# A nanobody against a bacterial PIN-family toxin

The target is a putative toxin-antitoxin system toxin component of the PIN family, from bacteria.

Target sequence: MGSVKVRSVVIDTNVLVSALLFGGVPGKLIPLWKGRMIRPKASKEIIDEYLRVLAYPKLQLSEEEINFLLYYEILPYFEIVRIKEGPTLVVKDPSDDKFIRCAQAAGARIIISGDQHLLKLSPYLKIQILSPSDFLAQQERA

Starting nanobody, numbered sequentially rather than by an antibody scheme: QVQLQESGGGLVQAGGSLRLSCAASGSTLGNGLVGWYRQAPGKQREFVAISRAGQTSYAGSVKGRFTISRDNAKNTVYLQMNSLEPEDTAVYYCNVPHPWQKYWGQGTQVTVSA

Predicted starting complex, target first:
């Protein structure tokens, strides 16, 4: 009975959508969360953004397809955390605040993102921001 | 860019079976989302079946009769259609993973006679 640490992660929207629709390197995250080898965390604001992007007309996903992704691939594995009153975040790019706030609220030390704006913030306080490939390489060593 | 070639359609009597194939190039199936859709004359395109990483979902009208599958080595998606009914008559289209849009081919006609 060793000390096995299952790491909590926050996944940015483009990584989530790429994993679900295209697969590739981001897609390798899905076996990890389905196998409970990582613990994805999201807030309501993040889930709302996931659904908004999945609903983009150019993706041509039906409501049935979006519900399939939500109820079979996301919600059974993601812990939805409440954003609590806490320190004011001073981030000049408001579109990124939701991921940092979620990581802080969930006690997650990792954000997985391909967005250079987020990646350049790493480390943000105690939070590492990693690309999908860097995270996967790190996960293999853990 | 992504190219899709659907095949395997045809004329079949009610109760019969067909297996549709969709060969893809320019996109790798992997464990991404794949699906089948159909469009009858004068109707909107409707969802038939989707699959992602071993999970599947079917339209209620085809559940239990149709099976979606994939062969990653051939980069091909399949739809096995059993117990066909005249209401299944349509052009069938597949799609394969691409992060930001679906791609459609010419489709394959399925006609089910009474």
């Amino acid at each position: 009975m060793g000390s096995v640490k299952v790491r909590s992660v926050v996944i940015d929207t483009n990584v989530l959508v790429s994993a679900l629709l295209f697969g590739g390197v981001p897609g390798k995250l899905i076996p990890l969360w389905k196998g409970r080898m990582i613990r994805p965390k999201a807030s309501k604001e993040i889930i709302d953004e996931y659904l908004r992007v999945l609903a983009y007309p150019k993706l041509q996903l039906s409501e049935e397809e979006i519900n399939f992704l939500l109820y079979y691939e996301i919600l059974p594995y993601f812990e939805i955390v409440r954003i609590k009153e806490g320190p004011t975040l001073v981030v000049k790019d408001p579109s990124d605040d939701k991921f940092i706030r979620c990581a802080q609220a969930a006690g997650a030390r990792i954000i997985i993102s391909g967005d250079q704006h987020l990646l350049k913030l790493s480390p943000y306080l105690k939070i590492q921001i990693l690309s999908p490939s860097d995270f996967l390489a790190q996960q293999e060593r853990a | 860019q992504v190219q899709l070639q659907e095949s395997g359609g045809g004329l079949v009597q009610a109760g019969g079976s067909l297996r549709l194939s969709c060969a893809a190039s320019g996109s790798t199936l992997g464990n991404g989302l794949v699906g089948w859709y159909r469009q009858a004359p004068g109707k909107q395109r409707e969802f038939v079946a989707i699959s992602r990483a071993g999970q599947t979902s079917y339209a209620g009208s085809v559940k239990g009769r149709f099976t979606i599958s994939r062969d990653n080595a051939k980069n091909t998606v399949y739809l096995q259609m059993n117990s066909l009914e005249p209401e299944d008559t349509a052009v069938y289209y597949c799609n394969v993973p691409h992060p930001w849009q679906k791609y459609w081919g010419q489709g394959t006609q399925v006609t089910v006679s009474a």

All structures and outcomes described here are computational predictions about the binding interface, not measurements.

## CDR1 and CDR2 opposite the target helices

The first mutant combines the nanobody replacements L33E in CDR1 and I50R in CDR2, and is predicted to bind more weakly than the starting design, our initial baseline. Binder L33 rests against target L21 and F68, and binder I50 against target E65 and F68. The mutant cannot be placed reliably, so its contacts are unknown, but putting charges on this largely hydrophobic surface is plausibly costly.

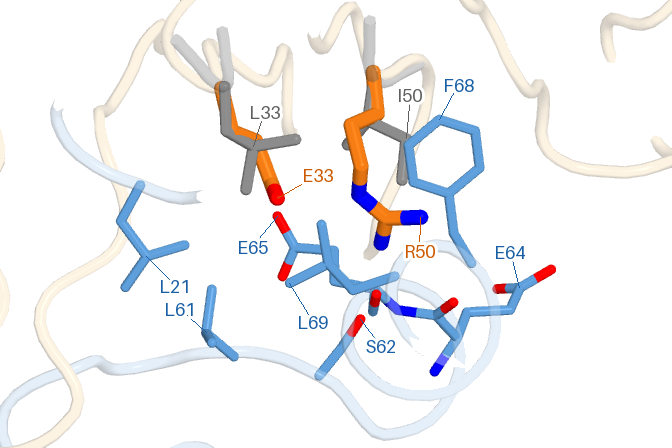
L33E and I50R are overlaid on the baseline pose near target L21, E65 and F68, with old side chains gray, new ones orange and target residues blue. The close-ups each come from a single predicted structure, whose polar contacts are dashed; the text goes by what most predictions agree on, which may be fewer bonds.

Pairing L33R with R52G in CDR2 is disfavored by the calculation. In the baseline, binder R52 touches target L20 and F68 and forms a salt bridge with target E73. No dependable pose emerges, though glycine cannot supply that bridge and position 33 again receives a charge. Either replacement could be responsible.

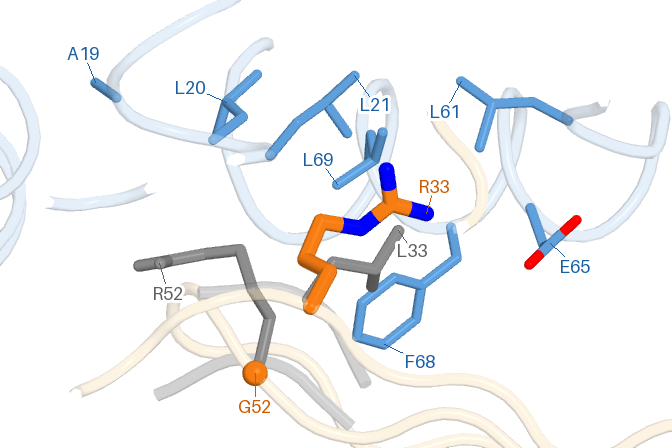
L33R and R52G are overlaid on the baseline pose near target L20, L21 and F68.

The CDR2 replacements R52Q and T56G are together expected to reduce affinity. Glutamine keeps some of arginine's reach but lacks the charge that complements target E73. Binder T56 only grazes target F68, although glycine there may loosen the loop. Both explanations are tentative because the mutant's placement is uncertain.

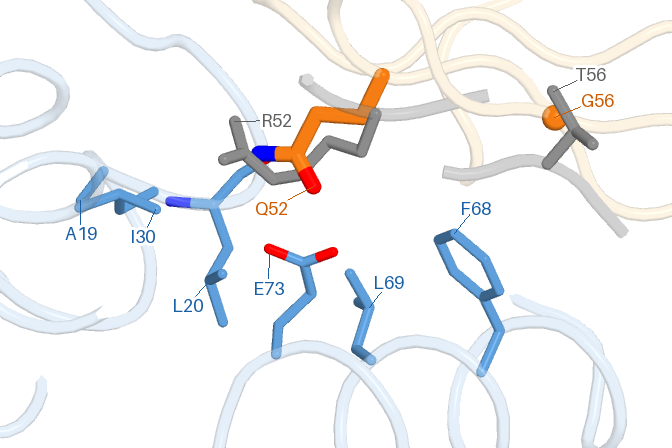
R52Q and T56G are overlaid on the baseline pose near target L20, F68 and E73.

S57Y, a single replacement in CDR2, is predicted to bind much more tightly. Serine contacts only target F68, whereas tyrosine reaches both target F68 and Y72, suggesting that a broad ring suits this aromatic patch.

Contacts also shift elsewhere. Binder N31 now meets target G23 and hydrogen-bonds to the backbone of target G24, while binder L33 gains a backbone-to-backbone hydrogen bond with target L21. Binder L33, R52 and Q55 all give up their packing against target F68. The benefit may therefore come partly from a reseating of the nanobody. This mutant becomes the baseline.

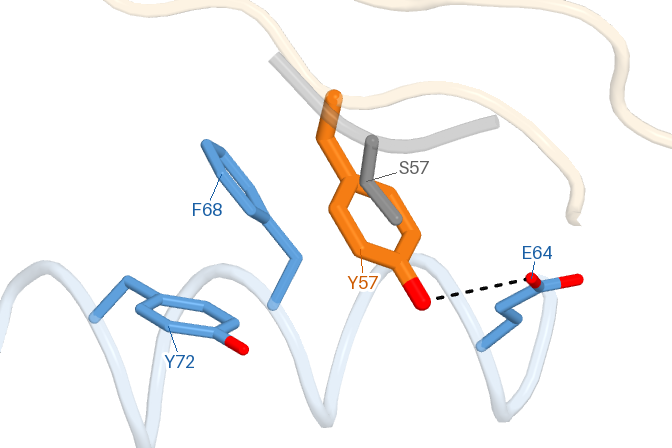
S57Y is shown with target E64, F68 and Y72.

Next come Y57I and A59P in CDR2, which are predicted to impair binding. Isoleucine still reaches target F68 and Y72, and proline, like alanine, only brushes target E64. The contacts do not explain the loss; a poorer fit than the flat ring or a backbone constrained by proline is possible.

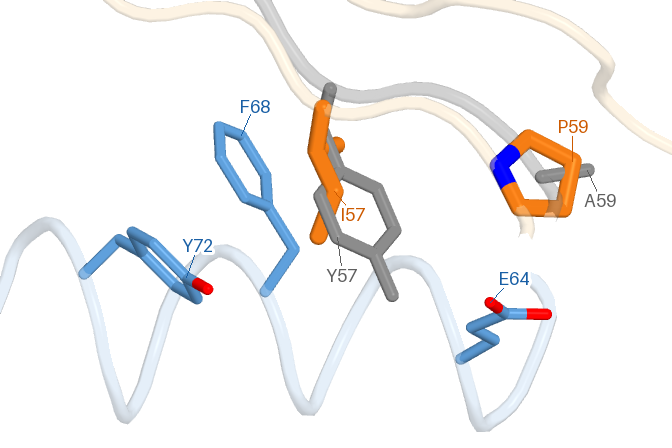
Y57I and A59P are shown with target E64, F68 and Y72.

## CDR3 and the neighboring loops

W100V, in CDR3, is strongly disfavored by the calculation. The binder's tryptophan nestles among target V17, F22, V53, K58 and L59, while valine holds no lasting contact with the target. Hydrophobic character alone seems insufficient: the side chain probably also needs the size to reach into this cluster.

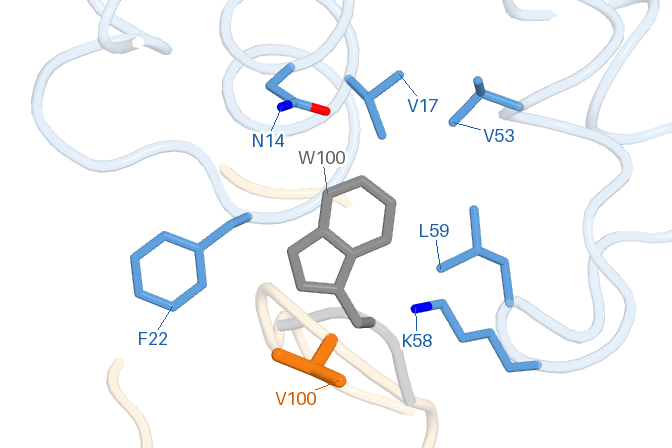
W100V is shown with target V17, F22, V53, K58 and L59.

A mutant carrying I50Q in CDR2 and P99I in CDR3 is predicted to bind far more weakly. In the baseline, binder I50 lies against target E65 and binder P99 against target F22. The mutant has no trustworthy pose. Added polarity at position 50 or the loss of proline's restraint beside W100 could each contribute.

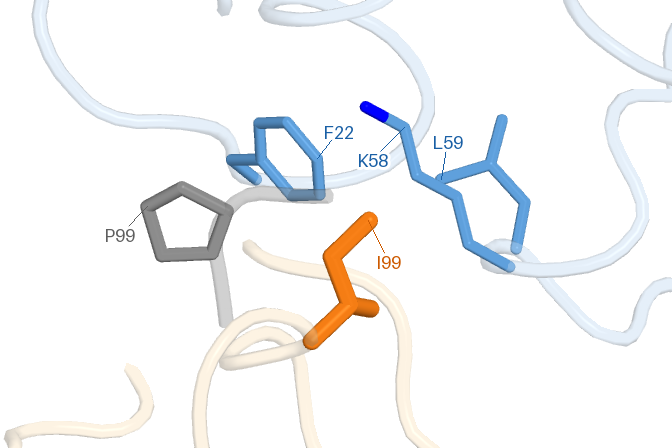
P99I is overlaid on the baseline pose near target F22, K58 and L59.

Combining R52E with P99V is expected to reduce affinity sharply. Binder R52 now touches target L20 and I30 and pairs with target E73, despite lying near the positive target K34. Glutamate might suit that lysine, but it would trade the salt bridge for likely repulsion. With the proline also gone and the pose unresolved, the charge reversal cannot take all the blame.

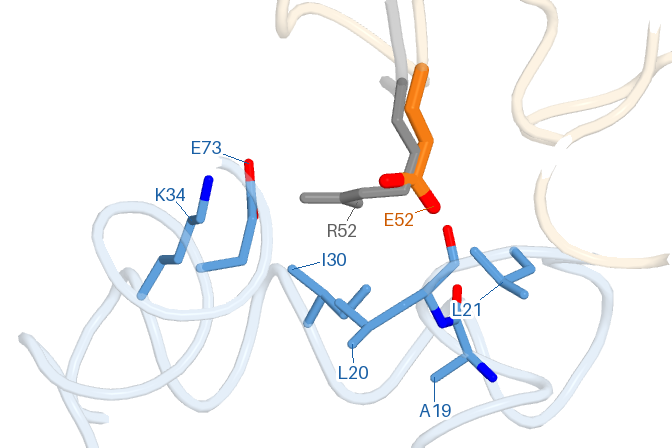
R52E is overlaid on the baseline pose near target L20, I30, K34 and E73.

N31Q in CDR1, together with I50L, is predicted to impair binding greatly. Binder N31 sits at target G23 and hydrogen-bonds to the target G24 backbone, while binder I50 meets target E65. The new contacts cannot be established. Both replacements preserve chemical character, so side-chain length or branching may matter at one or both sites.

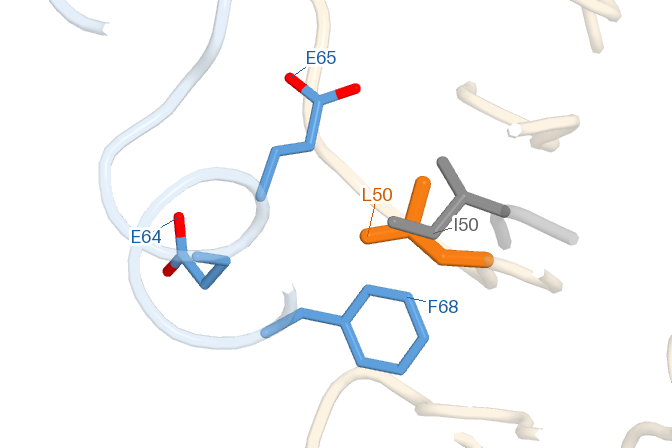
I50L is shown with target E64, E65 and F68.

The CDR3 mutant K102T is predicted to bind more weakly. Lysine lies along target L59 and Q60, hydrogen-bonds to the latter's backbone and forms a salt bridge with target E65. Threonine still touches target Q60 and bonds instead to the backbones of target K58 and L59, but the bridge disappears.

Binder P97 and P99 gain contacts with target L21 and K58, respectively, yet binder W100 loses target V17, F22 and V53. The new hydrogen bonds apparently do not repay these losses.

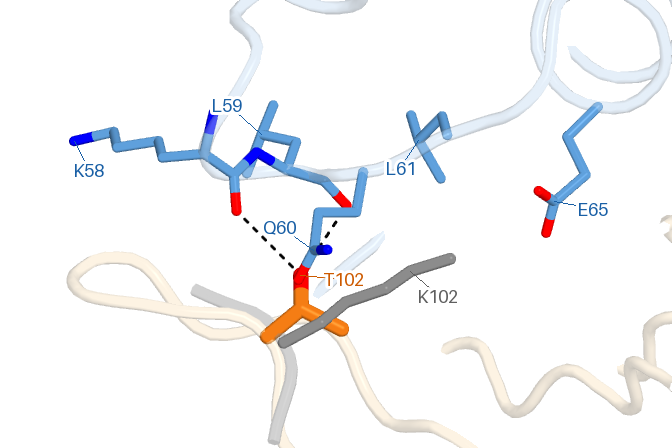
K102T is shown with target K58, L59, Q60 and E65.

## The polar rim and the surface around target L21 and F22

Q55S in CDR2 and H98E in CDR3 are together expected to enhance affinity. Binder Q55 only skims target K34 and E73, whereas serine hydrogen-bonds to both. Binder position 98 remains in marginal contact with target F22. A well-placed hydroxyl is the more visible explanation, but neither replacement is tested alone. Both join S57Y in the baseline.

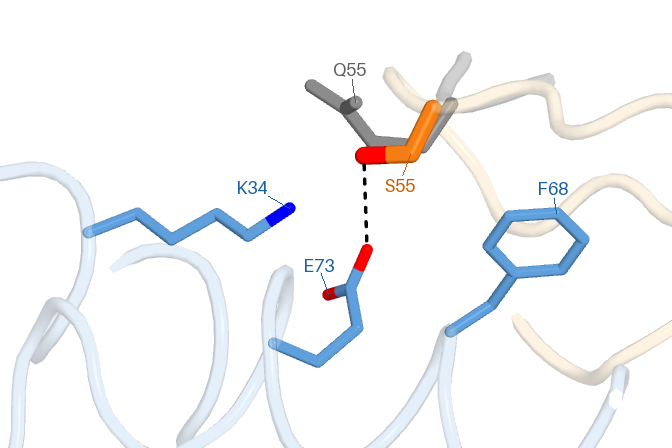
Q55S is shown with target K34, F68 and E73.

L33A with Q101E in CDR3 is disfavored by the calculation. Alanine keeps both the packing and the backbone hydrogen bond with target L21, while glutamate loses glutamine's faint contact with target K58. Elsewhere, the binder G60 backbone gains a hydrogen bond to target E64, and binder I50 leaves target E65. A smaller residue at position 33 may fill the interface less well.

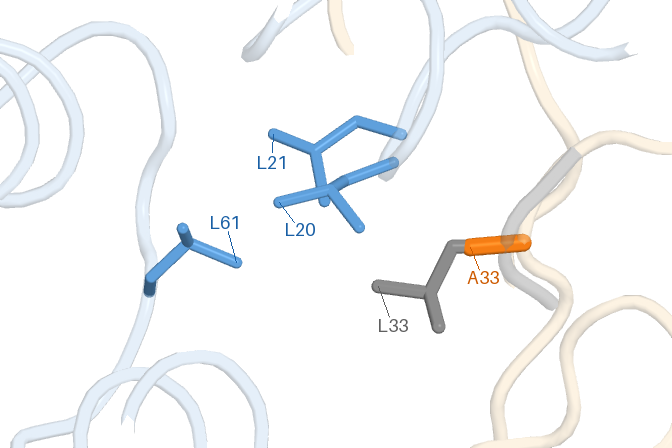
L33A is shown with target L20, L21 and L61.

On its own, P97V in CDR3 is predicted to bind much more weakly. The binder's proline rests on target F22, and with valine the complex has no reliable arrangement. Since both residues are small and nonpolar, proline's ring shape or its hold on the loop backbone is probably what matters.

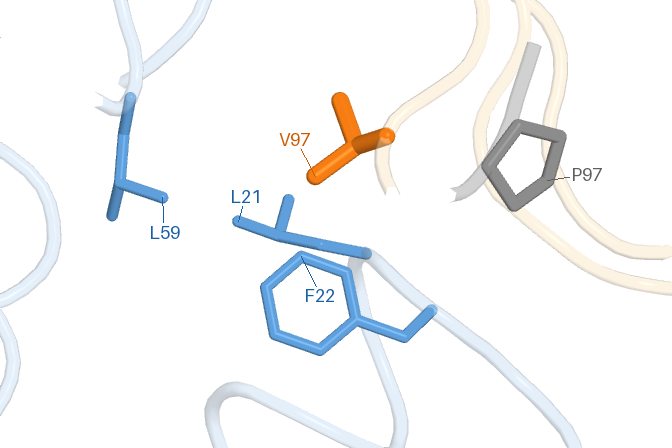
P97V is overlaid on the baseline pose near target L21, F22 and L59.

V34M, in CDR1, is expected to reduce affinity substantially. Neither side chain makes a persistent target contact. However, binder I50 takes up contact with target F68 as framework residue F47 loses it, and binder K102 parts from target L59. The effect looks indirect, perhaps because the longer methionine disturbs the nanobody's internal packing.

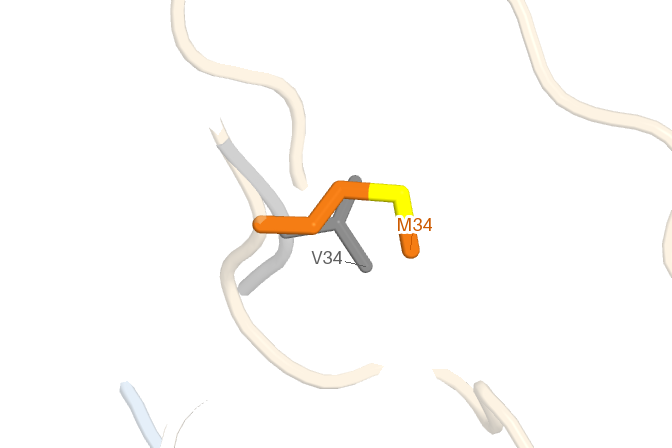
V34M is shown with no target residue close enough to draw.

Bringing L33A and P97V together is strongly disfavored by the calculation. The original residues contact the adjacent target L21 and F22, and the mutant cannot be positioned with confidence. P97V alone already causes a large predicted loss, which alanine at position 33 does not rescue.

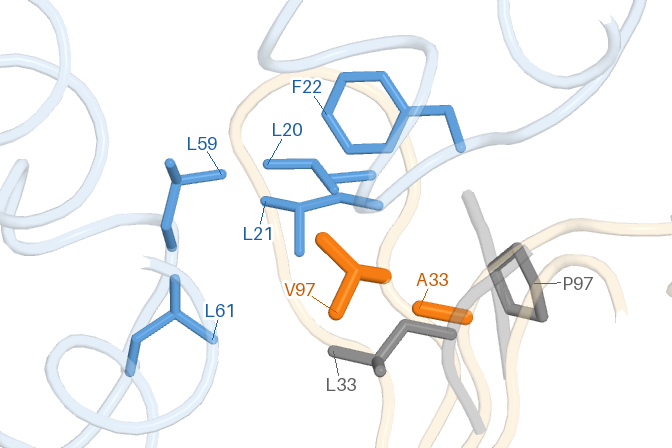
L33A and P97V are shown with target L21, F22 and L59.

When L33A is paired with G54E in CDR2, the mutant is predicted to bind more weakly. Alanine again preserves the contacts with target L21, and binder position 54 has no stable target partner before or after. Binder I50 loses target E65, just as with L33A and Q101E. That repetition points toward the shared alanine without isolating it.

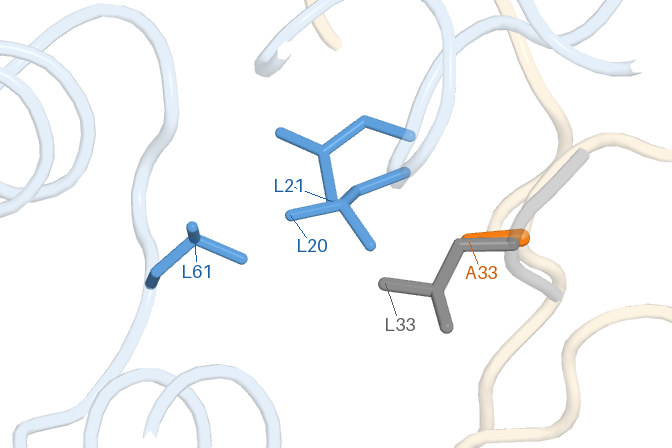
L33A is shown beside target L20, L21 and L61.

L33I combined with W100K is predicted to impair binding severely. Isoleucine retains leucine's contacts with target L21, but lysine keeps none of tryptophan's. Binder I50 gains target F68, while binder F47 loses it, binder K102 loses target L59, and binder Y57 loses a hydrogen bond to target E73. Given the W100V result, removing the large ring is the likelier cause.

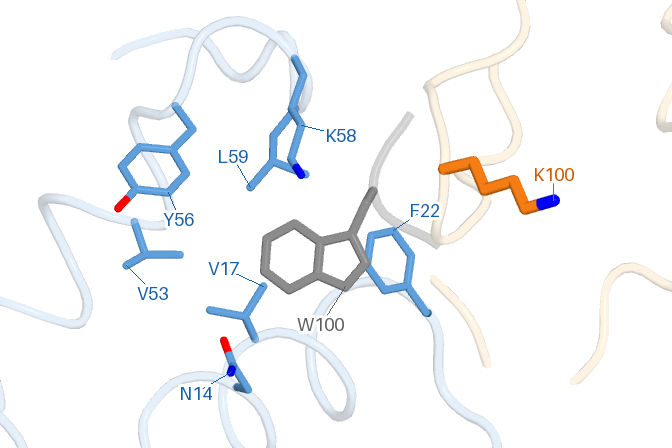
W100K is shown with target V17, F22, V53, K58 and L59.

## The whole interface

The best design carries S57Y, Q55S and H98E, and is predicted to bind far more tightly than the starting nanobody.

Final sequence: QVQLQESGGGLVQAGGSLRLSCAASGSTLGNGLVGWYRQAPGKQREFVAISRAGSTYYAGSVKGRFTISRDNAKNTVYLQMNSLEPEDTAVYYCNVPEPWQKYWGQGTQVTVSA

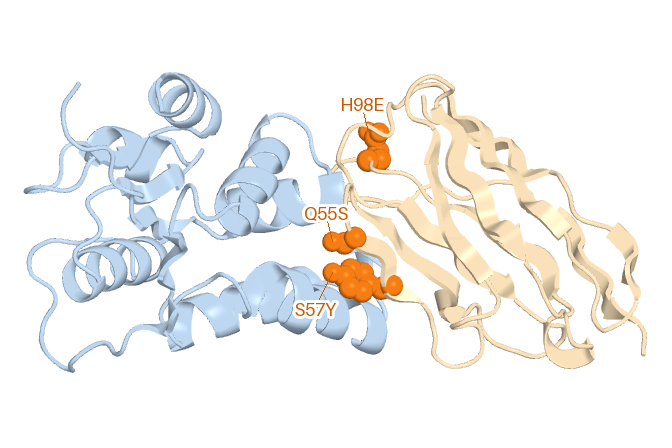
The final complex is shown with the target pale blue, the binder pale orange and the side chains changed by Q55S, S57Y and H98E as orange spheres.

The predictions favor a binder with large aromatic residues at two sites: Y57 against target F68 and Y72, and W100 among target V17, F22, V53, K58 and L59. Between them, they favor proline at binder position 97 against target F22. Keeping binder N31, L33, I50 and P99 is also supported, though only by combined replacements.

Among the polar contacts, the calculation prefers lysine to threonine at binder position 102, beside target Q60. It also appears to favor binder R52 for its salt bridge to target E73, and a small hydrogen-bonding serine at position 55, tested only alongside H98E, for target K34 and E73.

The disfavored designs suggest avoiding smaller side chains at the aromatic sites, charges at binder positions 33 and 50, and loss of the CDR3 prolines. Extra bulk at binder position 34 is also a predicted liability, even without direct contact with the target.